The target is an anti-sigma B factor from Thalassobacter, possibly a single domain of it, and the starting design is an 80-residue helical minibinder. All structures and binding outcomes here come from computation, not experiment.

Target sequence: MSPQTLIDCAFPGTFAHVSDHLKKLQVELERNAVEPEPKDDILIVLAELLNNIVEHGYCASGKGNIHLTVHAHKRPDKNAVYIRTVDQGPPVPADALIGASLPSLTKDIQDMPEGGFGWFMIHTLTDSINYERIDDENRFTCCVGF

Starting design: NEYNERIVDESVEHLVHRLLLSPEEIEFAKSELQKVAADFEAAFPEPTEETHAIALFVLGLAAIPVARTVLRMQSEREKQ

A model of the two together, with the target as the first chain:
């Protein structure tokens, strides 16, 4: 089965535009009959990912775009939704990505890596996450299987 | 326990910013995470560095079903 594009667009990296695109994705997932629980998980993942980009990349400047692509794939064993984002913010620190894998059992909450709850939620809810820093861009790919 | 209360407050604030919670949704999220913290404190009454780390992990996991329920509350509101 060929992948189906649910969203492919670029928008300013602001909290207001993030909110608008979360609503757009909710509509597209419902139109594509995605069940309530995977729909909720996909929306949580996107909310965390997009807000991380705005908060850490663009919040102070108010400048920059996010390119968002969401595809639905049918697989022999399960369905999947792929989320890809591209932004031109600063590189994501390795410490933030480590915190997103597992909260430290030995750290105080004040020592939690930047965006720790958000990255933790993304890792918990996705089958995979991939991050690349190429040509001064952050490129994320996430897969939510169901 | 003061440490667990801080985790609950920061988790709720995180959800508020990420999912744009209404006052009703804030009350729900706080109440649910406070219940989890209370259960944890009953199981682990001594606040140590190790129990703090475990509490952070447990409350972080609890935030996921809370977030799912909030999204359903928001979806039901939009349909009305």
């Amino acid at each position: 089965m060929s992948p189906q594009t649910l969203i492919d667009c670029a928008f300013p990296g602001t909290f207001a535009h993030v909110s608008d695109h979360l609503k757009k994705l909710q509509v597209e997932l419902e139109r594509n009959a995605v069940e309530p629980e995977p729909k909720d998980d996909i929306l949580i993942v996107l909310a965390e990912l997009l807000n991380n980009i705005v908060e850490h990349g663009y919040c102070a400047s108010g400048k920059g775009n996010i390119h968002l692509t969401v595809h639905a794939h049918k697989r022999p064993d399960k369905n999947a939704v792929y989320i890809r984002t591209v932004d031109q913010g600063p590189p994501v620190p390795a410490d933030a990505l480590i915190g997103a894998s597992l909260p430290s059992l030995t750290k105080d909450i004040q020592d939690m890596p930047e965006g720790g709850f958000g990255w933790f939620m993304i890792h918990t809810l996705t089958d995979s996450i991939n991050y690349e820093r190429i040509d001064d861009e952050n490129r994320f790919t996430c897969c939510v299987g169901f | 326990n003061e440490y667990n209360e801080r985790i609950v407050d920061e988790s709720v604030e995180h959800l508020v910013h990420r999912l744009l919670l209404s006052p009703e949704e804030i009350e729900f999220a706080k109440s649910e995470l406070q219940k989890v913290a209370a259960d944890f404190e009953a199981a682990f009454p001594e606040p140590t560095e190790e129990t703090h780390a475990i509490a952070l992990f447990v409350l972080g996991l609890a935030a996921i079903p809370v977030a799912r329920t909030v999204l359903r509350m928001q979806s039901e509101r939009e349909k009305q």

The binder lays helices 1 and 3 against the target. On helix 1, H14 hydrogen-bonds to target E48, and R18 forms salt bridges with target E48 and E55. On helix 3, L56, F57, L61 and I64 cover a hydrophobic patch that includes target F117, F120 and M121, while R68 and R72 pair with target E37, D40 and D41.

Each design is compared with the parent sequence, the best so far. Replacements are always in the binder.

Problem: What does I54->V do in helix 3?

Solution: Predicted affinity is about the same, so the parent stays. Neither side chain keeps steady contact with the target, and valine preserves the branched, hydrophobic character.

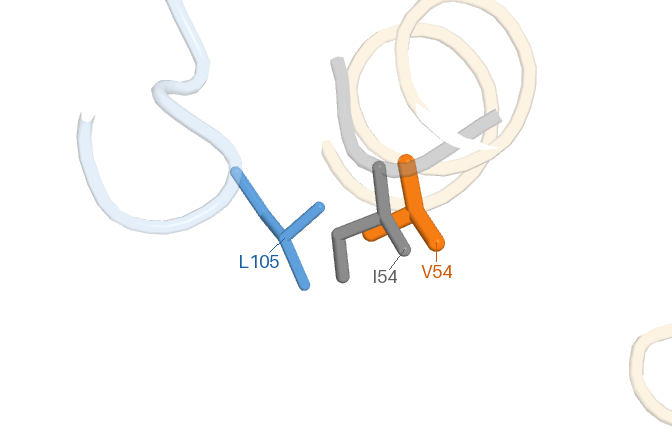
I54->V near target L105, with the old side chain gray, the new one orange and target residues blue. Throughout, dashed lines are the polar contacts of just the one model drawn; the text goes by what most predictions agree on, which may be fewer bonds.

Problem: How do R6->K, E50->R, A63->L and R68->D fare together?

Solution: The design ranks far worse and is dropped. No reliable binding pose emerges. Aspartate at 68 would face target E37 and D41, the acids that R68 pairs with, so repulsion is plausible, though no replacement is isolated.

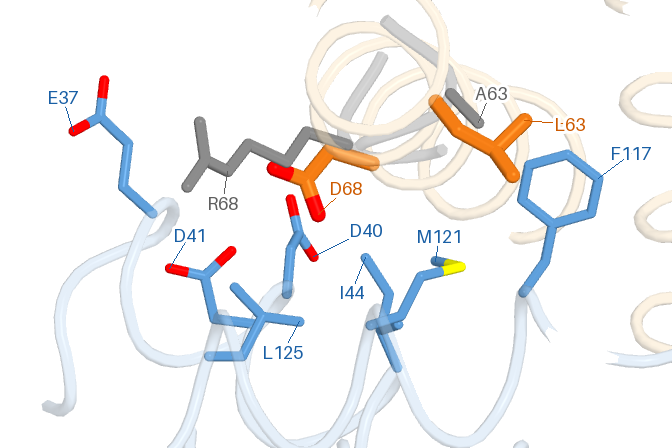
R68->D and A63->L with target E37, D40, D41 and M121.

Problem: What follows from L19->W in helix 1?

Solution: The ranking hardly moves, and L19 stays. Leucine only grazes target A47, whereas tryptophan packs against I44 and A47 and hydrogen-bonds to E48. Binder R18 shifts its packing from target E48 to N52. Added contact need not improve a prediction.

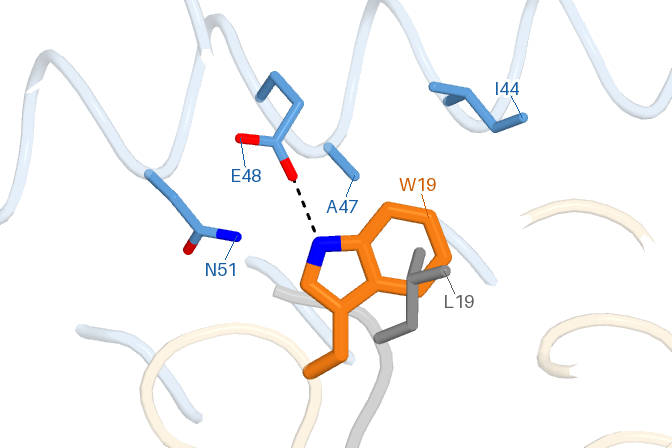
L19->W with target I44, A47, E48 and N51.

Problem: What happens with R18->Q, L56->F, G60->V and R68->N?

Solution: Predicted affinity decreases, so the parent is kept. The model cannot place this binder with confidence. Neutral amides cannot reproduce the arginines' salt bridges, although extra bulk beside target F117 could also matter.

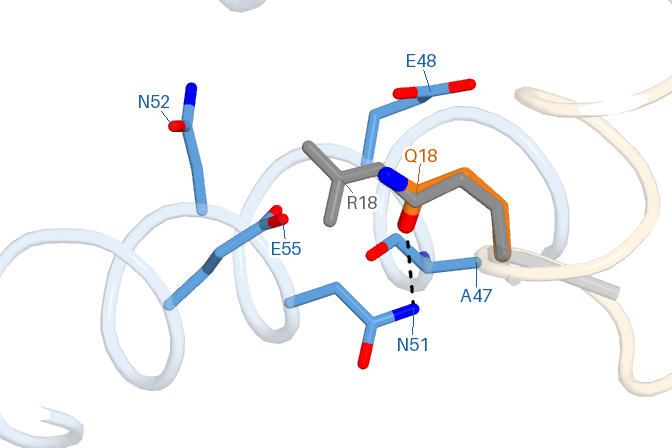
R18->Q with target E48, N51, N52 and E55.

Problem: Does S11->G in helix 1 matter?

Solution: Predicted binding is essentially unchanged, and the parent stands. Serine and glycine both just brush target F117, suggesting that the hydroxyl contributes little.

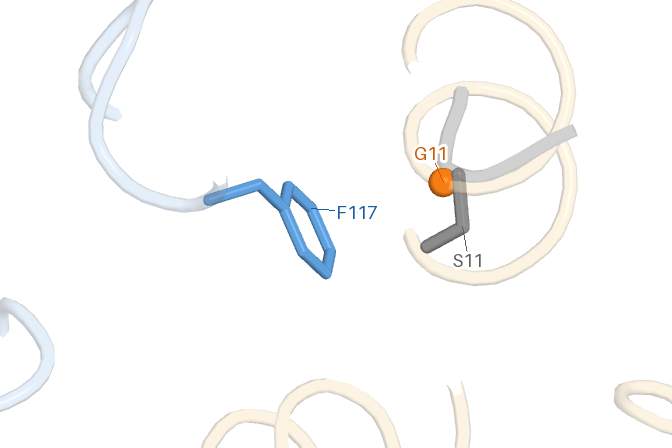
S11->G beside target F117.

Problem: How does a design with R6->K, R18->N, I64->V and E78->S compare?

Solution: It ranks worse and is set aside. Its pose is uncertain. Asparagine lacks the reach and charge that R18 brings to target E48 and E55, and valine offers less surface to target M121, T124 and L125. Either could contribute.

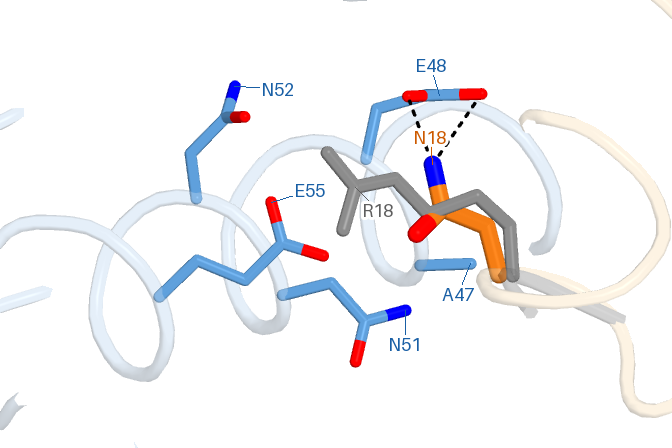
R18->N with target E48, N51, N52 and E55.

Problem: What comes of R6->P, R18->I, I54->V and A63->R?

Solution: The set is predicted to impair binding severely and is discarded. No dependable pose is found. Isoleucine cannot form the polar bonds of R18, proline may disrupt helix 1, and arginine at 63 would bring charge near target M121. Their effects cannot be separated.

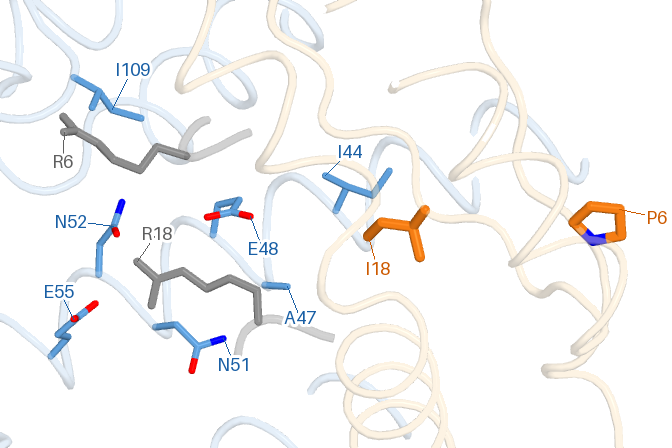
R18->I and R6->P, overlaid on the parent's pose, with target E48, N52, E55 and I109.

Problem: What does the charge reversal R6->E do in helix 1?

Solution: The design ranks level with the parent, which stays. Arginine rests against target Q110, while glutamate hydrogen-bonds to it and packs against I109. Either charge seems acceptable here.

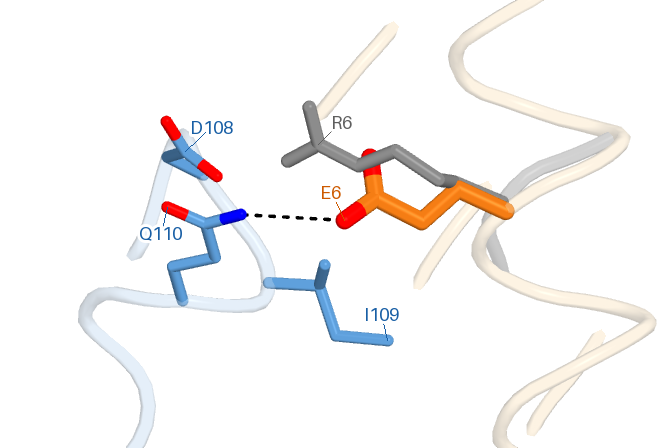
R6->E with target D108, I109 and Q110.

Problem: How does I7->L in helix 1 fare?

Solution: Predicted affinity holds steady, and I7 remains. A glancing contact with target I109 and F117 gives way to an equally light one with M112.

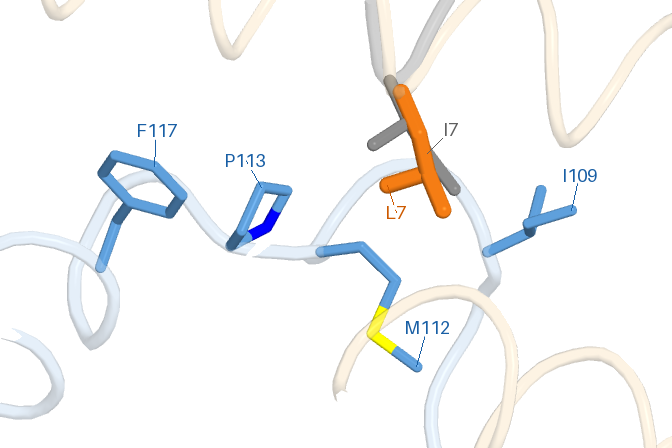
I7->L with target I109, M112 and F117.

Problem: What is the effect of I54->K?

Solution: Lysine is predicted to impair binding and is not kept. The pose becomes uncertain, yet I54 has no steady target contact to lose. Since valine is tolerated, a hydrophobic residue here may support the binder's own fold.

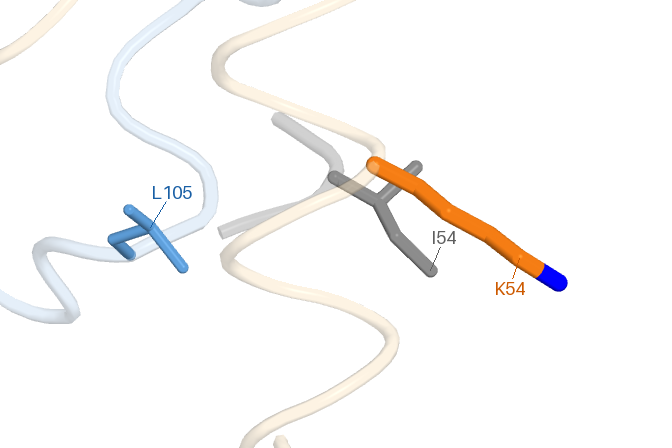
I54->K near target L105.

Problem: What does S11->I do?

Solution: Predicted affinity increases, and this design becomes the parent sequence. Isoleucine packs against target F117, which serine and glycine scarcely reach, so covering the aromatic ring with a hydrophobic side chain probably helps. Binder R18 also gains a hydrogen bond to the backbone of target E48, and binder S75 one to target Q26.

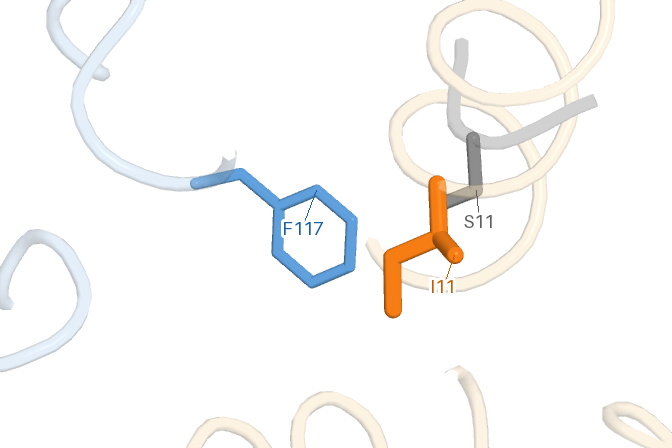
S11->I beside target F117.

Problem: How do R6->K, F57->L, G60->Q and L71->S perform together?

Solution: The design ranks far better and becomes the parent, carrying all these replacements forward with I11. Position 57 moves from target F120 to loop residues P103 and L105. Q60 packs against target P103 and F117, where glycine makes only faint contact with the surface. S71 preserves packing on target D40 and I44 and adds a hydrogen bond to D40.

Position 6 loses its contact with target Q110. Binder L15 now reaches target M121, while I64 leaves target L125 and R68 leaves target E37. Fuller loop packing and a polar partner for D40 may explain the gain, but no single replacement can be credited.

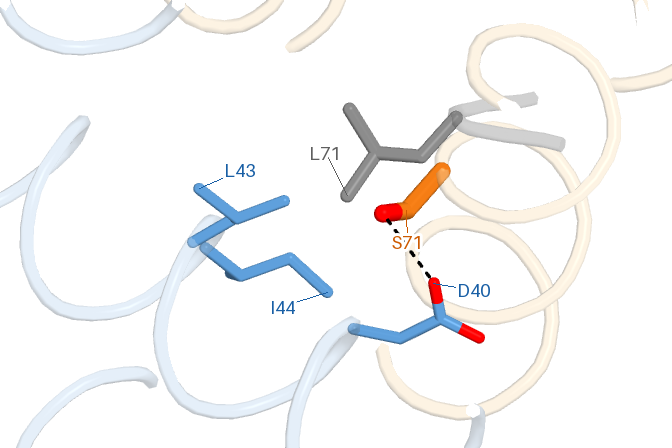
L71->S with target D40, L43 and I44.

Problem: What do A53->D, L57->Q, R68->K and R72->T do along helix 3?

Solution: Predicted affinity decreases sharply, so the parent is retained. D53 puts a charge against hydrophobic target L105, and Q57 trades target P103 and L105 for L102. T72 swaps a salt bridge to target D40 for a hydrogen bond and loses packing on P36. K68 pairs with target E37 as well as D41, so the other replacements are likelier causes.

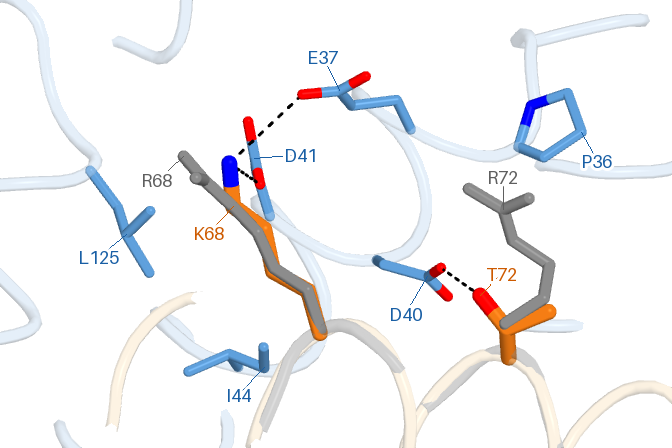
R68->K and R72->T with target P36, E37, D40 and D41.

Problem: Where do Y3->R, L15->M, L19->E and L57->I leave the ranking?

Solution: This design ranks worse and is dropped. I57 keeps the loop contacts, and neither R3 nor E19 engages the target firmly. M15 loses the packing on target M121, binder R18 loses hydrogen bonds to target N52 and the E48 backbone, and binder L61 shifts from target F120 to P103. These losses may outweigh a new hydrogen bond from Q60 to the backbone of target S104.

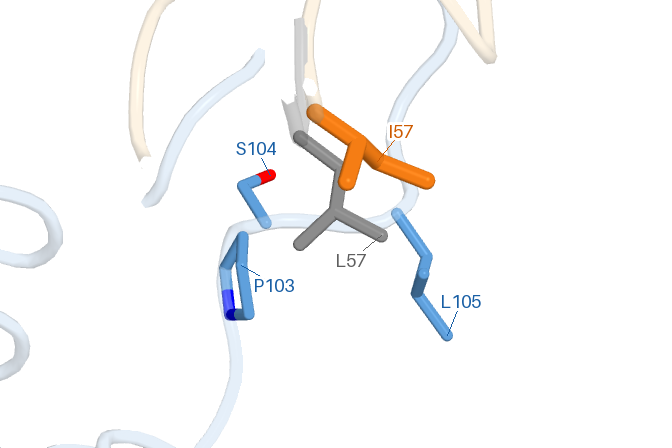
L57->I with target P103, S104 and L105.

Problem: What happens with S75->D in helix 3?

Solution: The replacement is predicted to impair binding greatly, and S75 stays. In the parent, serine hydrogen-bonds to target K39. Aspartate forms a salt bridge with K39 and a hydrogen bond to Q26, but also sits close to the target's acidic E30. That repulsion probably outweighs the gains.

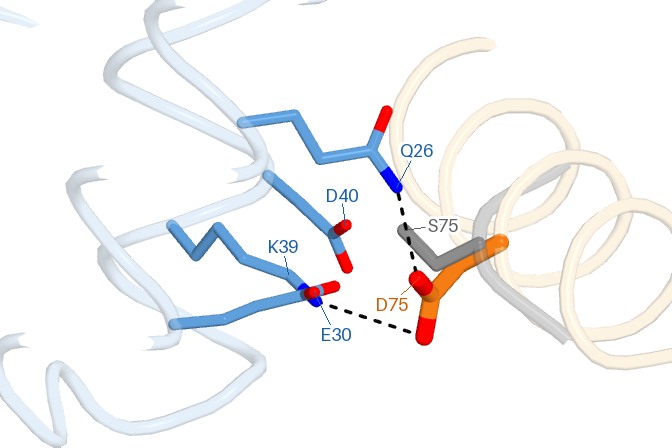
S75->D with target Q26, E30, K39 and D40.

Problem: How do L20->K, E49->D, L61->A and R68->H fare?

Solution: Predicted affinity decreases steeply, leaving the parent in place. A61 hardly reaches target F120, which leucine packs against. H68 touches target L125 but reduces the salt bridge with D41 to a hydrogen bond. K20, in a loop, has no steady contact. A new salt bridge from D49 to target K107 apparently cannot compensate, though the individual effects are unresolved.

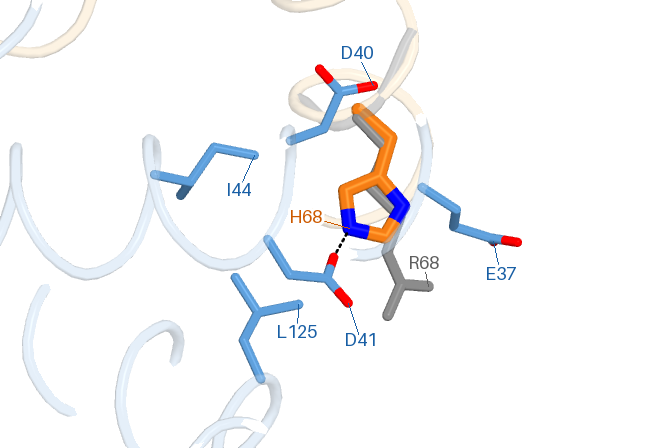
R68->H with target D40, D41 and L125.

The best design overall carries R6->K, S11->I, F57->L, G60->Q and L71->S. It ranks far better than the start and has a confidently predicted interface.

Final design: NEYNEKIVDEIVEHLVHRLLLSPEEIEFAKSELQKVAADFEAAFPEPTEETHAIALLVLQLAAIPVARTVSRMQSEREKQ

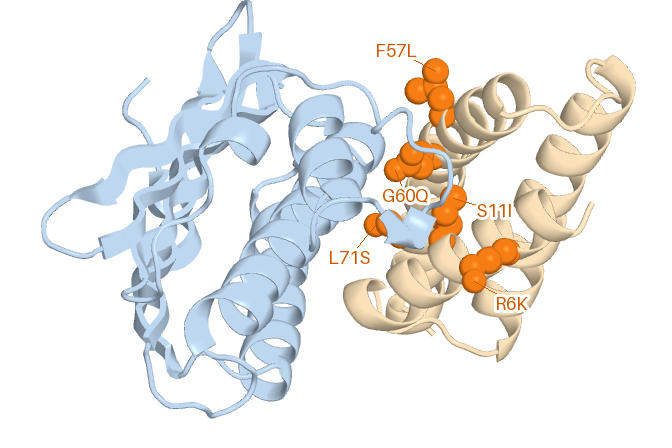
The final complex, with the target pale blue, the binder pale orange and side chains that differ from the start as orange spheres.

The predictions favor hydrophobic cover for target F117, F120 and M121, supplied by binder I11, L15, L61, A63 and I64. Of these, only I11 has its benefit shown by a lone replacement. The target loop at P103 and L105 is met by binder A53, L57 and Q60, suggesting a preference for uncharged side chains that pack closely.

The target's acids appear to want positive or hydrogen-bonding partners: binder H14 and R18 at target E48, R18 also at E55, and R68, S71 and R72 at target D40 and D41. Every design that replaces R18 or R68 ranks worse, although always alongside other changes.

The predictions also favor a small, neutral hydrogen-bonding residue at binder position 75 and a hydrophobic one at 54, while positions 6, 7 and 19 allow some variation. The clearest things to avoid are an acid at 75, beside target E30, and lysine at 54.